The target is a DUF583-containing protein from Desulfobacterales.

Target sequence: MAKKTQPLSIIDQGLIIRGNIECDGELIIKGQVFGNIKAETLVIADTGIVESDCEVKNIIIGGDYNGNLTANGIMKILSTGKCSGKVLCQDMVVENGSTLNASVDCSLTD

Starting antibody Fv, with heavy chain (HC) and light chain (LC) each numbered sequentially: VH: QVQLQESGPGLVKPSETLSLTCTVSGYSINFFEKQGWIRQPPGKGLEWIGSIYPQVASLYNPSLKTRVTISVDTSKNQFSLKLSSVTAADTAVYYCARIGDHSTMSSRRRGHTLDIWGQGTMVTVSS VL: QSALTQPPSASGSPGQSVTISCTGTSSNDIDGLTVSWYQQHPGKAPKLMIYEDSKRPSGVPDRFSGSKSGNTASLTVSGLQAEDEADYYCSSGPKGGLYVFGGGTKLTVL

Computed backbone of the complex, before any changes:
Amino acid sequence: MAKKTQPLSIIDQGLIIRGNIECDGELIIKGQVFGNIKAETLVIADTGIVESDCEVKNIIIGGDYNGNLTANGIMKILSTGKCSGKVLCQDMVVENGSTLNASVDCSLTD
Amino acid sequence: QVQLQESGPGLVKPSETLSLTCTVSGYSINFFEKQGWIRQPPGKGLEWIGSIYPQVASLYNPSLKTRVTISVDTSKNQFSLKLSSVTAADTAVYYCARIGDHSTMSSRRRGHTLDIWGQGTMVTVSS
Amino acid sequence: QSALTQPPSASGSPGQSVTISCTGTSSNDIDGLTVSWYQQHPGKAPKLMIYEDSKRPSGVPDRFSGSKSGNTASLTVSGLQAEDEADYYCSSGPKGGLYVFGGGTKLTVL
Repeated sequence: MAKKTQPLSIIDQGLIIRGNIECDGELIIKGQVFGNIKAETLVIADTGIVESDCEVKNIIIGGDYNGNLTANGIMKILSTGKCSGKVLCQDMVVENGSTLNASVDCSLTD
Repeated sequence: QVQLQESGPGLVKPSETLSLTCTVSGYSINFFEKQGWIRQPPGKGLEWIGSIYPQVASLYNPSLKTRVTISVDTSKNQFSLKLSSVTAADTAVYYCARIGDHSTMSSRRRGHTLDIWGQGTMVTVSS
Repeated sequence: QSALTQPPSASGSPGQSVTISCTGTSSNDIDGLTVSWYQQHPGKAPKLMIYEDSKRPSGVPDRFSGSKSGNTASLTVSGLQAEDEADYYCSSGPKGGLYVFGGGTKLTVL
């Protein structure tokens, strides 16, 4: 039985993906993703554009996000970030200067 | 105990690149913690240089933006400052720092984060 | 010219109270942002004294207090002691990811 590892996947700037992404570790998006994402930790870089339904534990939004987001752990929206759509979360931190135009339900408990 | 420690050359020639490293102990650098650099010319005030969320965003003082890069080496638990094309005006004490975030929106949870500074390192730009 | 305006100096006798102001400029308005205060003794790194306008980190005496009204923040040092003689800087942000500092105030204990 392999010990738990945190694989790191990177969708670099210039790559456009349409479809389903399932990652059992950390996923960094600097490019564009449209569809569905499941990951433990999702990082949307300031260059990133994500229009997806997402199921994650932790997320940091430095770029553009739109969709239905479930975040079971840490959620942070940076001053560079834009978040639209619907959000179901446990905790959310929003930096000054960010854009939040979403229905937010912070009723998840740990 | 959380500590930040600056290191690098104390003397840099004009037109060269100033390069400093901040070694972090007591926590691991991650996507969710903001790291930054500040400087203070002798006898003058504090000036924000820039900050980085590793892999997410780097934001720089507009007056320095064309000359500055902040980067992270997670394998060494370090972050770095490079400032190119230096002049005498870049002579200063340089500080690295961690910038915490104390607020959340969900369930009205209160966060507590203590900003932590290195002790500073003097960099002189001179021929 | 500093991004935030502070008086260059302030003074008081032991046991008195001193208030240091920090006012936003037209290009660095602080209404709607949070302000932090830092103490710096000669030859030492700055130390965080107040964050989020009025909160104290662990270990900072309650004789240091902060407030903010509109575009002006204030640091009050009550029960003034000799070791309070230092430079004090306000800071605000992030706005567009950028933090700015005031010009600093030299506090003299008479």

Every structure and effect here is a computed prediction, and no binding has been measured.

## Step 1: HC Phe31

In the starting design, our first reference, HC Phe31 lies against target Glu26, Ile28, Thr41 and Val43. What happens when F31P replaces it with a compact proline?

Prediction: Computed binding goes up, and this variant becomes the reference. The pose shifts, HC Pro31 keeps only target Val43, and HC Val56 leaves that same residue. Lost contacts do not explain a gain, but proline may stiffen CDR-H1 in a favorable shape.

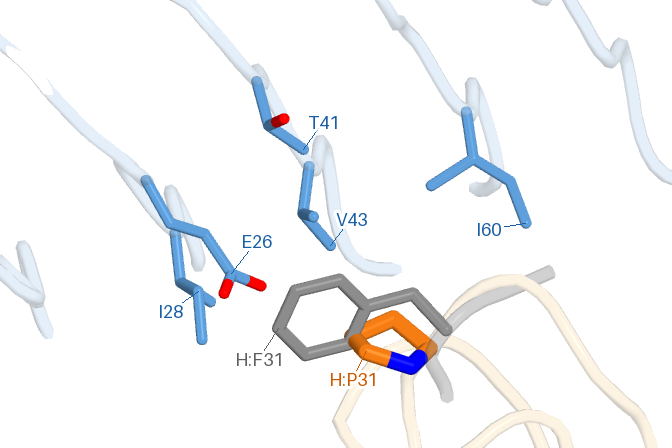
HC F31P beside target Glu26, Ile28, Thr41, Val43 and Ile60, with the old side chain gray, the new one orange and the target blue. Only one of the repeated predictions is pictured each time, with dashes for its possible hydrogen bonds; the text follows the consensus of the predictions, so the two can differ.

## Step 2: HC Asp101

HC Asp101, in CDR-H3, now forms a salt bridge with target Lys76. Can the neutral amide of D101Q stand in for it?

Prediction: Predicted affinity is much lower, so the aspartate stays. The glutamine only grazes target Lys76, and losing the charge pair is the likely cost.

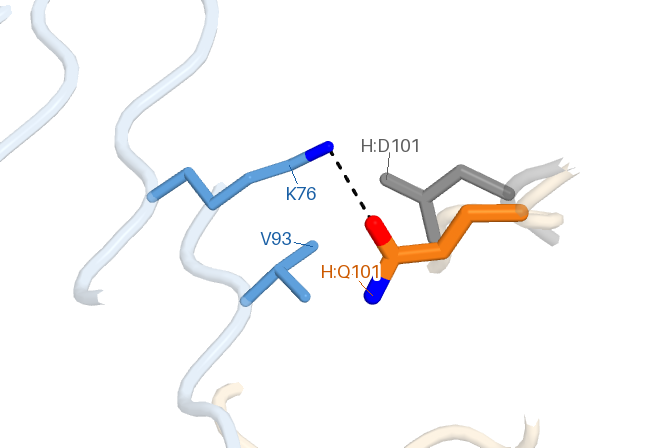
HC D101Q with target Lys76 and Val93.

## Step 3: HC Ser106 and Arg110

Neither of these CDR-H3 residues holds a steady target contact in the reference. What follows from making S106K and R110A together?

Prediction: Predicted affinity is higher, and both mutations are carried forward. HC Lys106 brushes target Asp91, while HC Ala110 sits lightly against target Val93, Val94 and Glu95. Charge attraction might help at one position and reduced bulk at the other, but their effects cannot be separated.

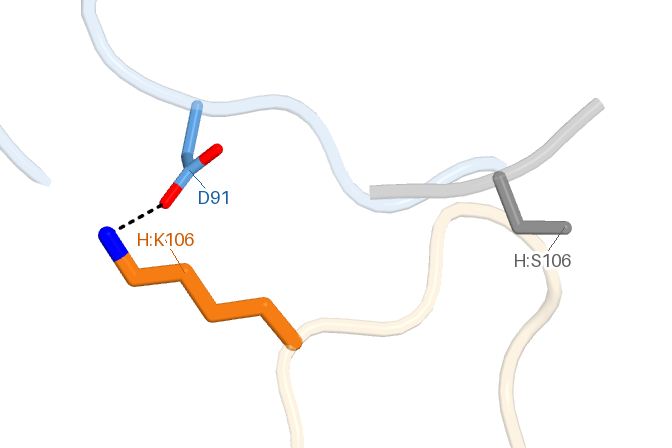
HC S106K near target Asp91, with the old binder laid onto the new pose.

## Step 4: LC Lys95

LC Lys95, in CDR-L3, makes glancing contact with target Asn96. How does an aromatic ring, K95Y, fare there?

Prediction: Computed binding goes down, and the lysine is kept. The tyrosine finds no stable partner, though so faint a lost contact hardly explains the drop.

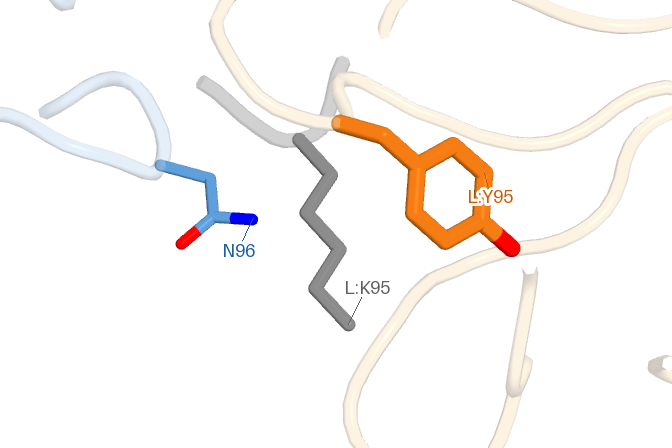
LC K95Y near target Asn96.

## Step 5: HC Asp101

HC Asp101 still pairs with target Lys76. What does D101E do, keeping the charge on a longer side chain?

Prediction: Predicted affinity is about the same, and the reference stands. The glutamate preserves the salt bridge and also rests against the lysine. Set beside the glutamine result, this suggests that charge matters more than length in this pose.

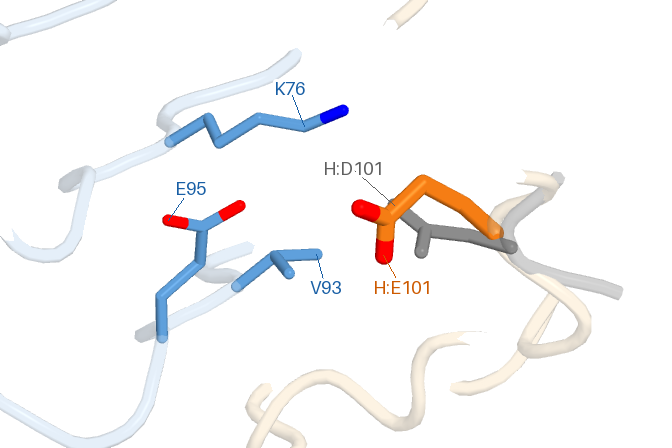
HC D101E with target Lys76, Val93 and Glu95.

## Step 6: HC Leu59 and Arg109

HC Leu59, in CDR-H2, skims target Ser79 and Thr80, and HC Arg109, in CDR-H3, skims target Val94. Where do L59Y and R109I together take us?

Prediction: Up goes computed binding, and both mutations join the reference. HC Tyr59 packs against target Ser79 and hydrogen-bonds to Glu95, while HC Ile109 lightly touches target Val94 and Asn96. HC Arg108 gains a backbone hydrogen bond with target Met92. The new bonds plausibly contribute, though neither mutation can be credited alone. HC Asp101 loses its salt bridge, so that pairing appears dispensable in this setting.

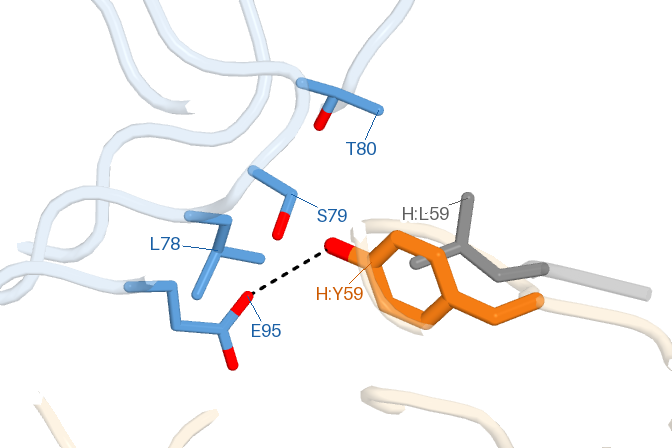
HC L59Y with target Leu78, Ser79, Thr80 and Glu95.

## Step 7: HC Tyr53 and His112

HC Tyr53, in CDR-H2, nestles against target Ile60, Lys76, Leu78 and Glu95, and hydrogen-bonds to the glutamate. HC His112, in CDR-H3, just reaches that glutamate too. What if both become aliphatic, through Y53I and H112V?

Prediction: Computed binding goes down sharply, and neither mutation is kept. HC Ile53 retains only target Leu78, and HC Val112 has no steady contact. HC Phe32 also loses target Ile74, HC Val56 loses target Leu78, and HC Lys106 loses its hydrogen bond to the target Cys106 backbone. Removing the tyrosine's ring and hydroxyl is the likelier cause, but the histidine may count as well.

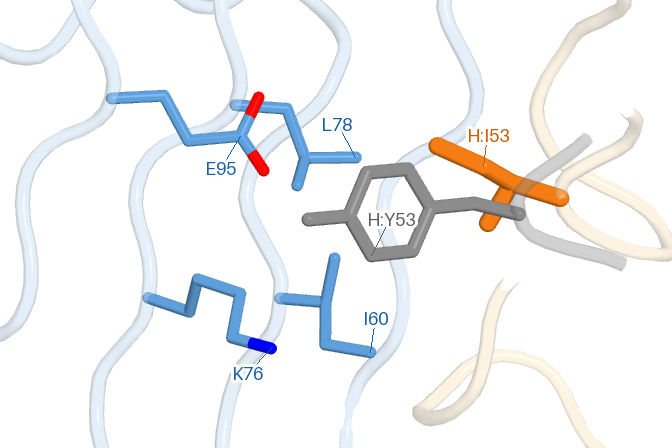
HC Y53I with target Ile60, Lys76, Leu78 and Glu95.

## Step 8: LC Lys95

The reference has changed since step 4, but LC Lys95 still grazes target Asn96. What does K95Y do on this background?

Prediction: Computed binding is essentially unchanged, so the lysine remains. Again the tyrosine has no steady contact. HC His112 gains a hydrogen bond to target Glu95, HC Lys106 loses its bond to target Cys106, and HC Ser107 trades its backbone-to-backbone bond with target Met92 for another hydrogen bond to that backbone. These shifts may roughly cancel.

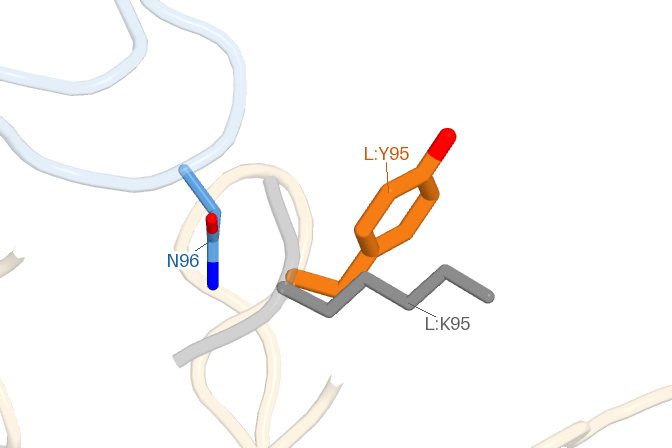
LC K95Y beside target Asn96.

## Step 9: HC Tyr53

HC Tyr53 spans target Ile60, Lys76 and Leu78 while bonding to Glu95. Asparagine can also donate a hydrogen bond, so how does Y53N alone perform?

Prediction: Predicted affinity is far lower, and the tyrosine stays. The variant cannot be placed on the target with confidence, so there are no new contacts to read. Asparagine is probably too short and polar to both cover the hydrophobic patch and reach the glutamate.

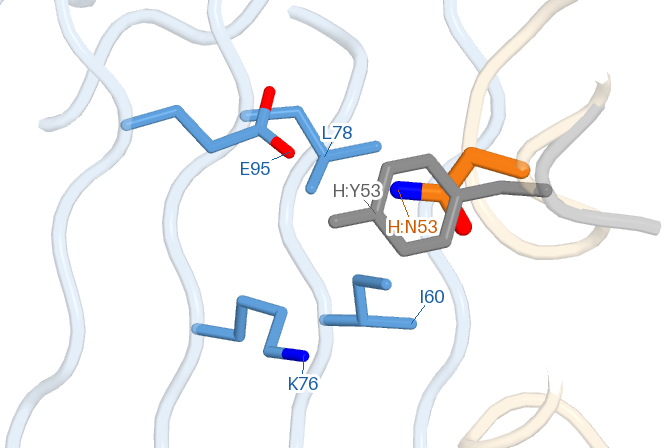
HC Y53N, laid onto the earlier design's pose, with target Ile60, Lys76, Leu78 and Glu95.

## Step 10: HC Tyr53 and Tyr59

Both tyrosines hydrogen-bond to target Glu95, with HC Tyr53 lying over target Ile60, Lys76 and Leu78 and HC Tyr59 against target Ser79. What comes of Y53L with Y59N?

Prediction: The pair is dropped, as predicted affinity is lower. HC Leu53 keeps target Ile60 and Leu78, HC Asn59 has no stable contact, and both bonds to the glutamate vanish. HC Phe32 also loses target Ile74 and its backbone bond to Lys76. Some contacts appear, including the HC Asp101 salt bridge, but seemingly fail to compensate. Leucine may preserve part of the tyrosine's hydrophobic role, though the second mutation clouds that comparison.

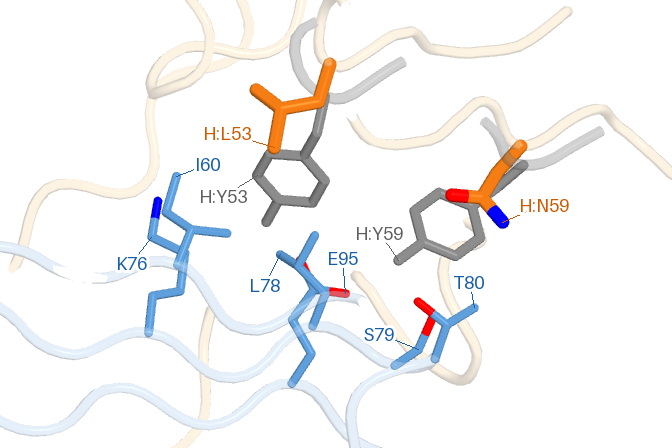
HC Y53L and Y59N with target Ile60, Lys76, Leu78, Ser79, Thr80 and Glu95.

## Step 11: HC Ala110 and LC Lys95

HC Ala110 now shares a backbone hydrogen bond with target Val94 and rests on Glu95, while LC Lys95 brushes target Asn96. What is the effect of HC A110L plus LC K95Y?

Prediction: Computed binding goes down, leaving the reference as it is. HC Leu110 packs against target Val93 but gives up the alanine's contacts, and LC Tyr95 settles on target Asn96 and Gly97. The HC Asp101 salt bridge returns, while HC Lys106 loses target Cys106. Since K95Y alone is neutral on this reference, suspicion falls on the leucine, whose bulk may keep the backbones apart.

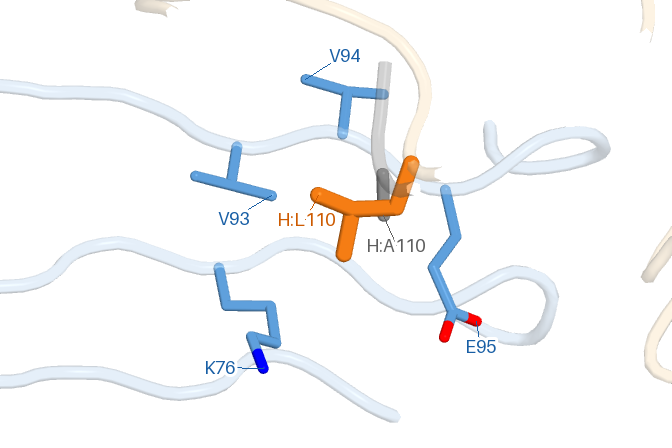
HC A110L with target Lys76, Val93, Val94 and Glu95.

## Step 12: HC Gln55

HC Gln55, in CDR-H2, leans on target Ile28 and hydrogen-bonds to Lys30. What happens when Q55A trims it to a methyl group?

Prediction: Predicted affinity is lower, so the glutamine is retained. The alanine still meets target Ile28 but cannot bond to Lys30, which probably accounts for the loss.

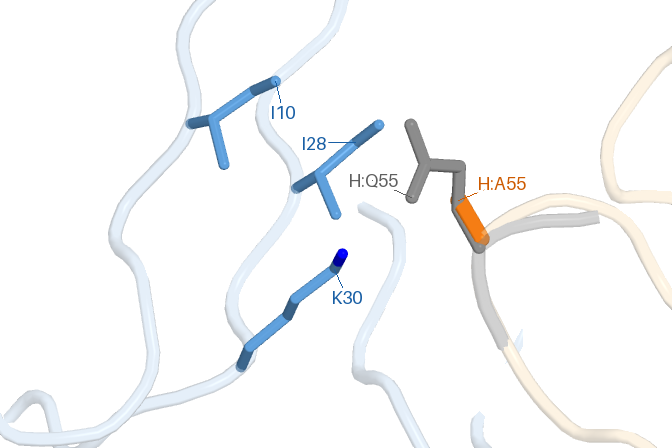
HC Q55A with target Ile10, Ile28 and Lys30.

## Step 13: HC Pro31 and Ser107

HC Pro31 sits on target Val43, and HC Ser107, in CDR-H3, pairs backbone to backbone with target Met92. How do two larger residues, P31L and S107Y, fit?

Prediction: Computed binding goes down, and both mutations are discarded. HC Tyr107 packs against target Cys106 and bonds to its backbone, while HC Lys106 takes over the Met92 pairing. HC Leu31 merely skims target Glu26, Ile28, Val43 and Ile60. HC Val56 regains target Val43, but HC Phe32 loses target Ile59 and HC Tyr53 loses target Ile60 and Lys76. Loosening those aromatics may be the cost, and either mutation could be responsible.

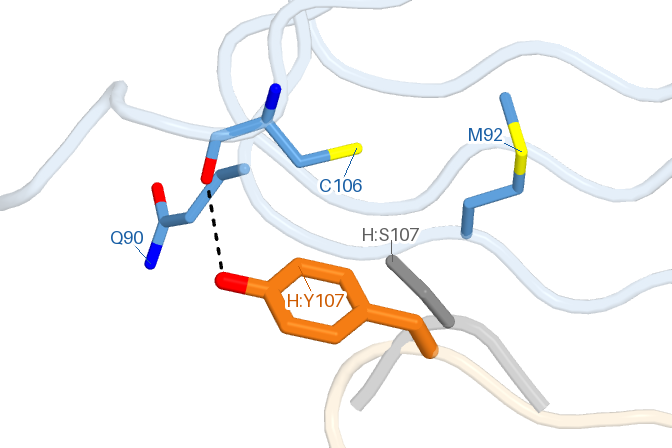
HC S107Y with target Gln90, Met92 and Cys106.

## Step 14: HC Ser107

HC Ser107 holds target Met92 through its backbone. What does a branched hydrophobic residue, S107I, do by itself?

Prediction: Predicted affinity is higher, and the mutation is adopted. HC Ile107 packs against target Cys106, while HC Lys106 leaves that cysteine's backbone to pair with target Met92. The loop seems to add a nonpolar contact while preserving its backbone pairing.

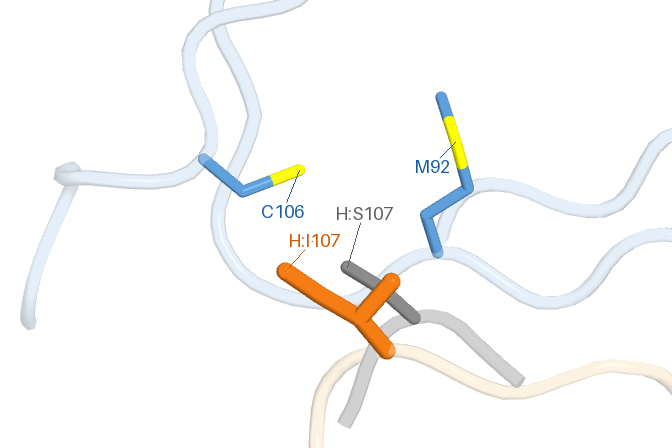
HC S107I with target Met92 and Cys106.

## What the predictions favor

The best design overall carries HC F31P, L59Y, S106K, S107I, R109I and A110 from R110A, with the LC unchanged. Its predicted affinity is far higher than the starting design's, and its interface is modelled with confidence.

Final sequence: VH: QVQLQESGPGLVKPSETLSLTCTVSGYSINPFEKQGWIRQPPGKGLEWIGSIYPQVASYYNPSLKTRVTISVDTSKNQFSLKLSSVTAADTAVYYCARIGDHSTMKIRIAGHTLDIWGQGTMVTVSS VL: QSALTQPPSASGSPGQSVTISCTGTSSNDIDGLTVSWYQQHPGKAPKLMIYEDSKRPSGVPDRFSGSKSGNTASLTVSGLQAEDEADYYCSSGPKGGLYVFGGGTKLTVL

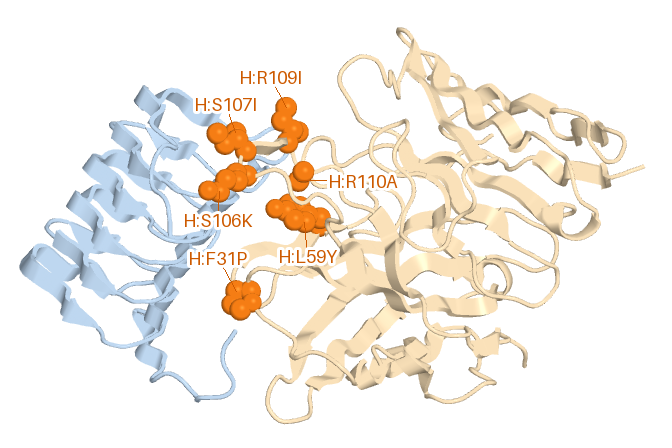
The whole final complex, with the target pale blue, the binder pale orange and side chains that differ from the start as orange spheres.

The predictions favor aromatic cover for the target's hydrophobic strands. HC Phe32, never mutated here, lies across target Thr41, Asn58, Ile59, Ile60 and Ile74. HC Tyr53 covers target Ile60, Lys76 and Leu78 and bonds to Glu95, and every variant replacing it fares worse. Nearby, they favor proline at HC position 31 and a hydrogen-bonding glutamine at HC position 55, facing target Lys30.

Target Glu95 also takes a salt bridge from HC Lys34 and a hydrogen bond from HC His112. HC Tyr59 ends up against target Thr80, so its own bond to the glutamate appears optional. In CDR-H3, the predictions favor backbone pairing of HC Lys106, Arg108 and Ala110 along target Met92 to Val94, with a small side chain at HC position 110 and a hydrophobic isoleucine at HC position 107 against target Cys106.

They argue against shrinking HC Tyr53 or Gln55, enlarging HC Ala110, and neutralizing HC Asp101 while it pairs with target Lys76. Tyrosine at LC position 95 brings no predicted benefit.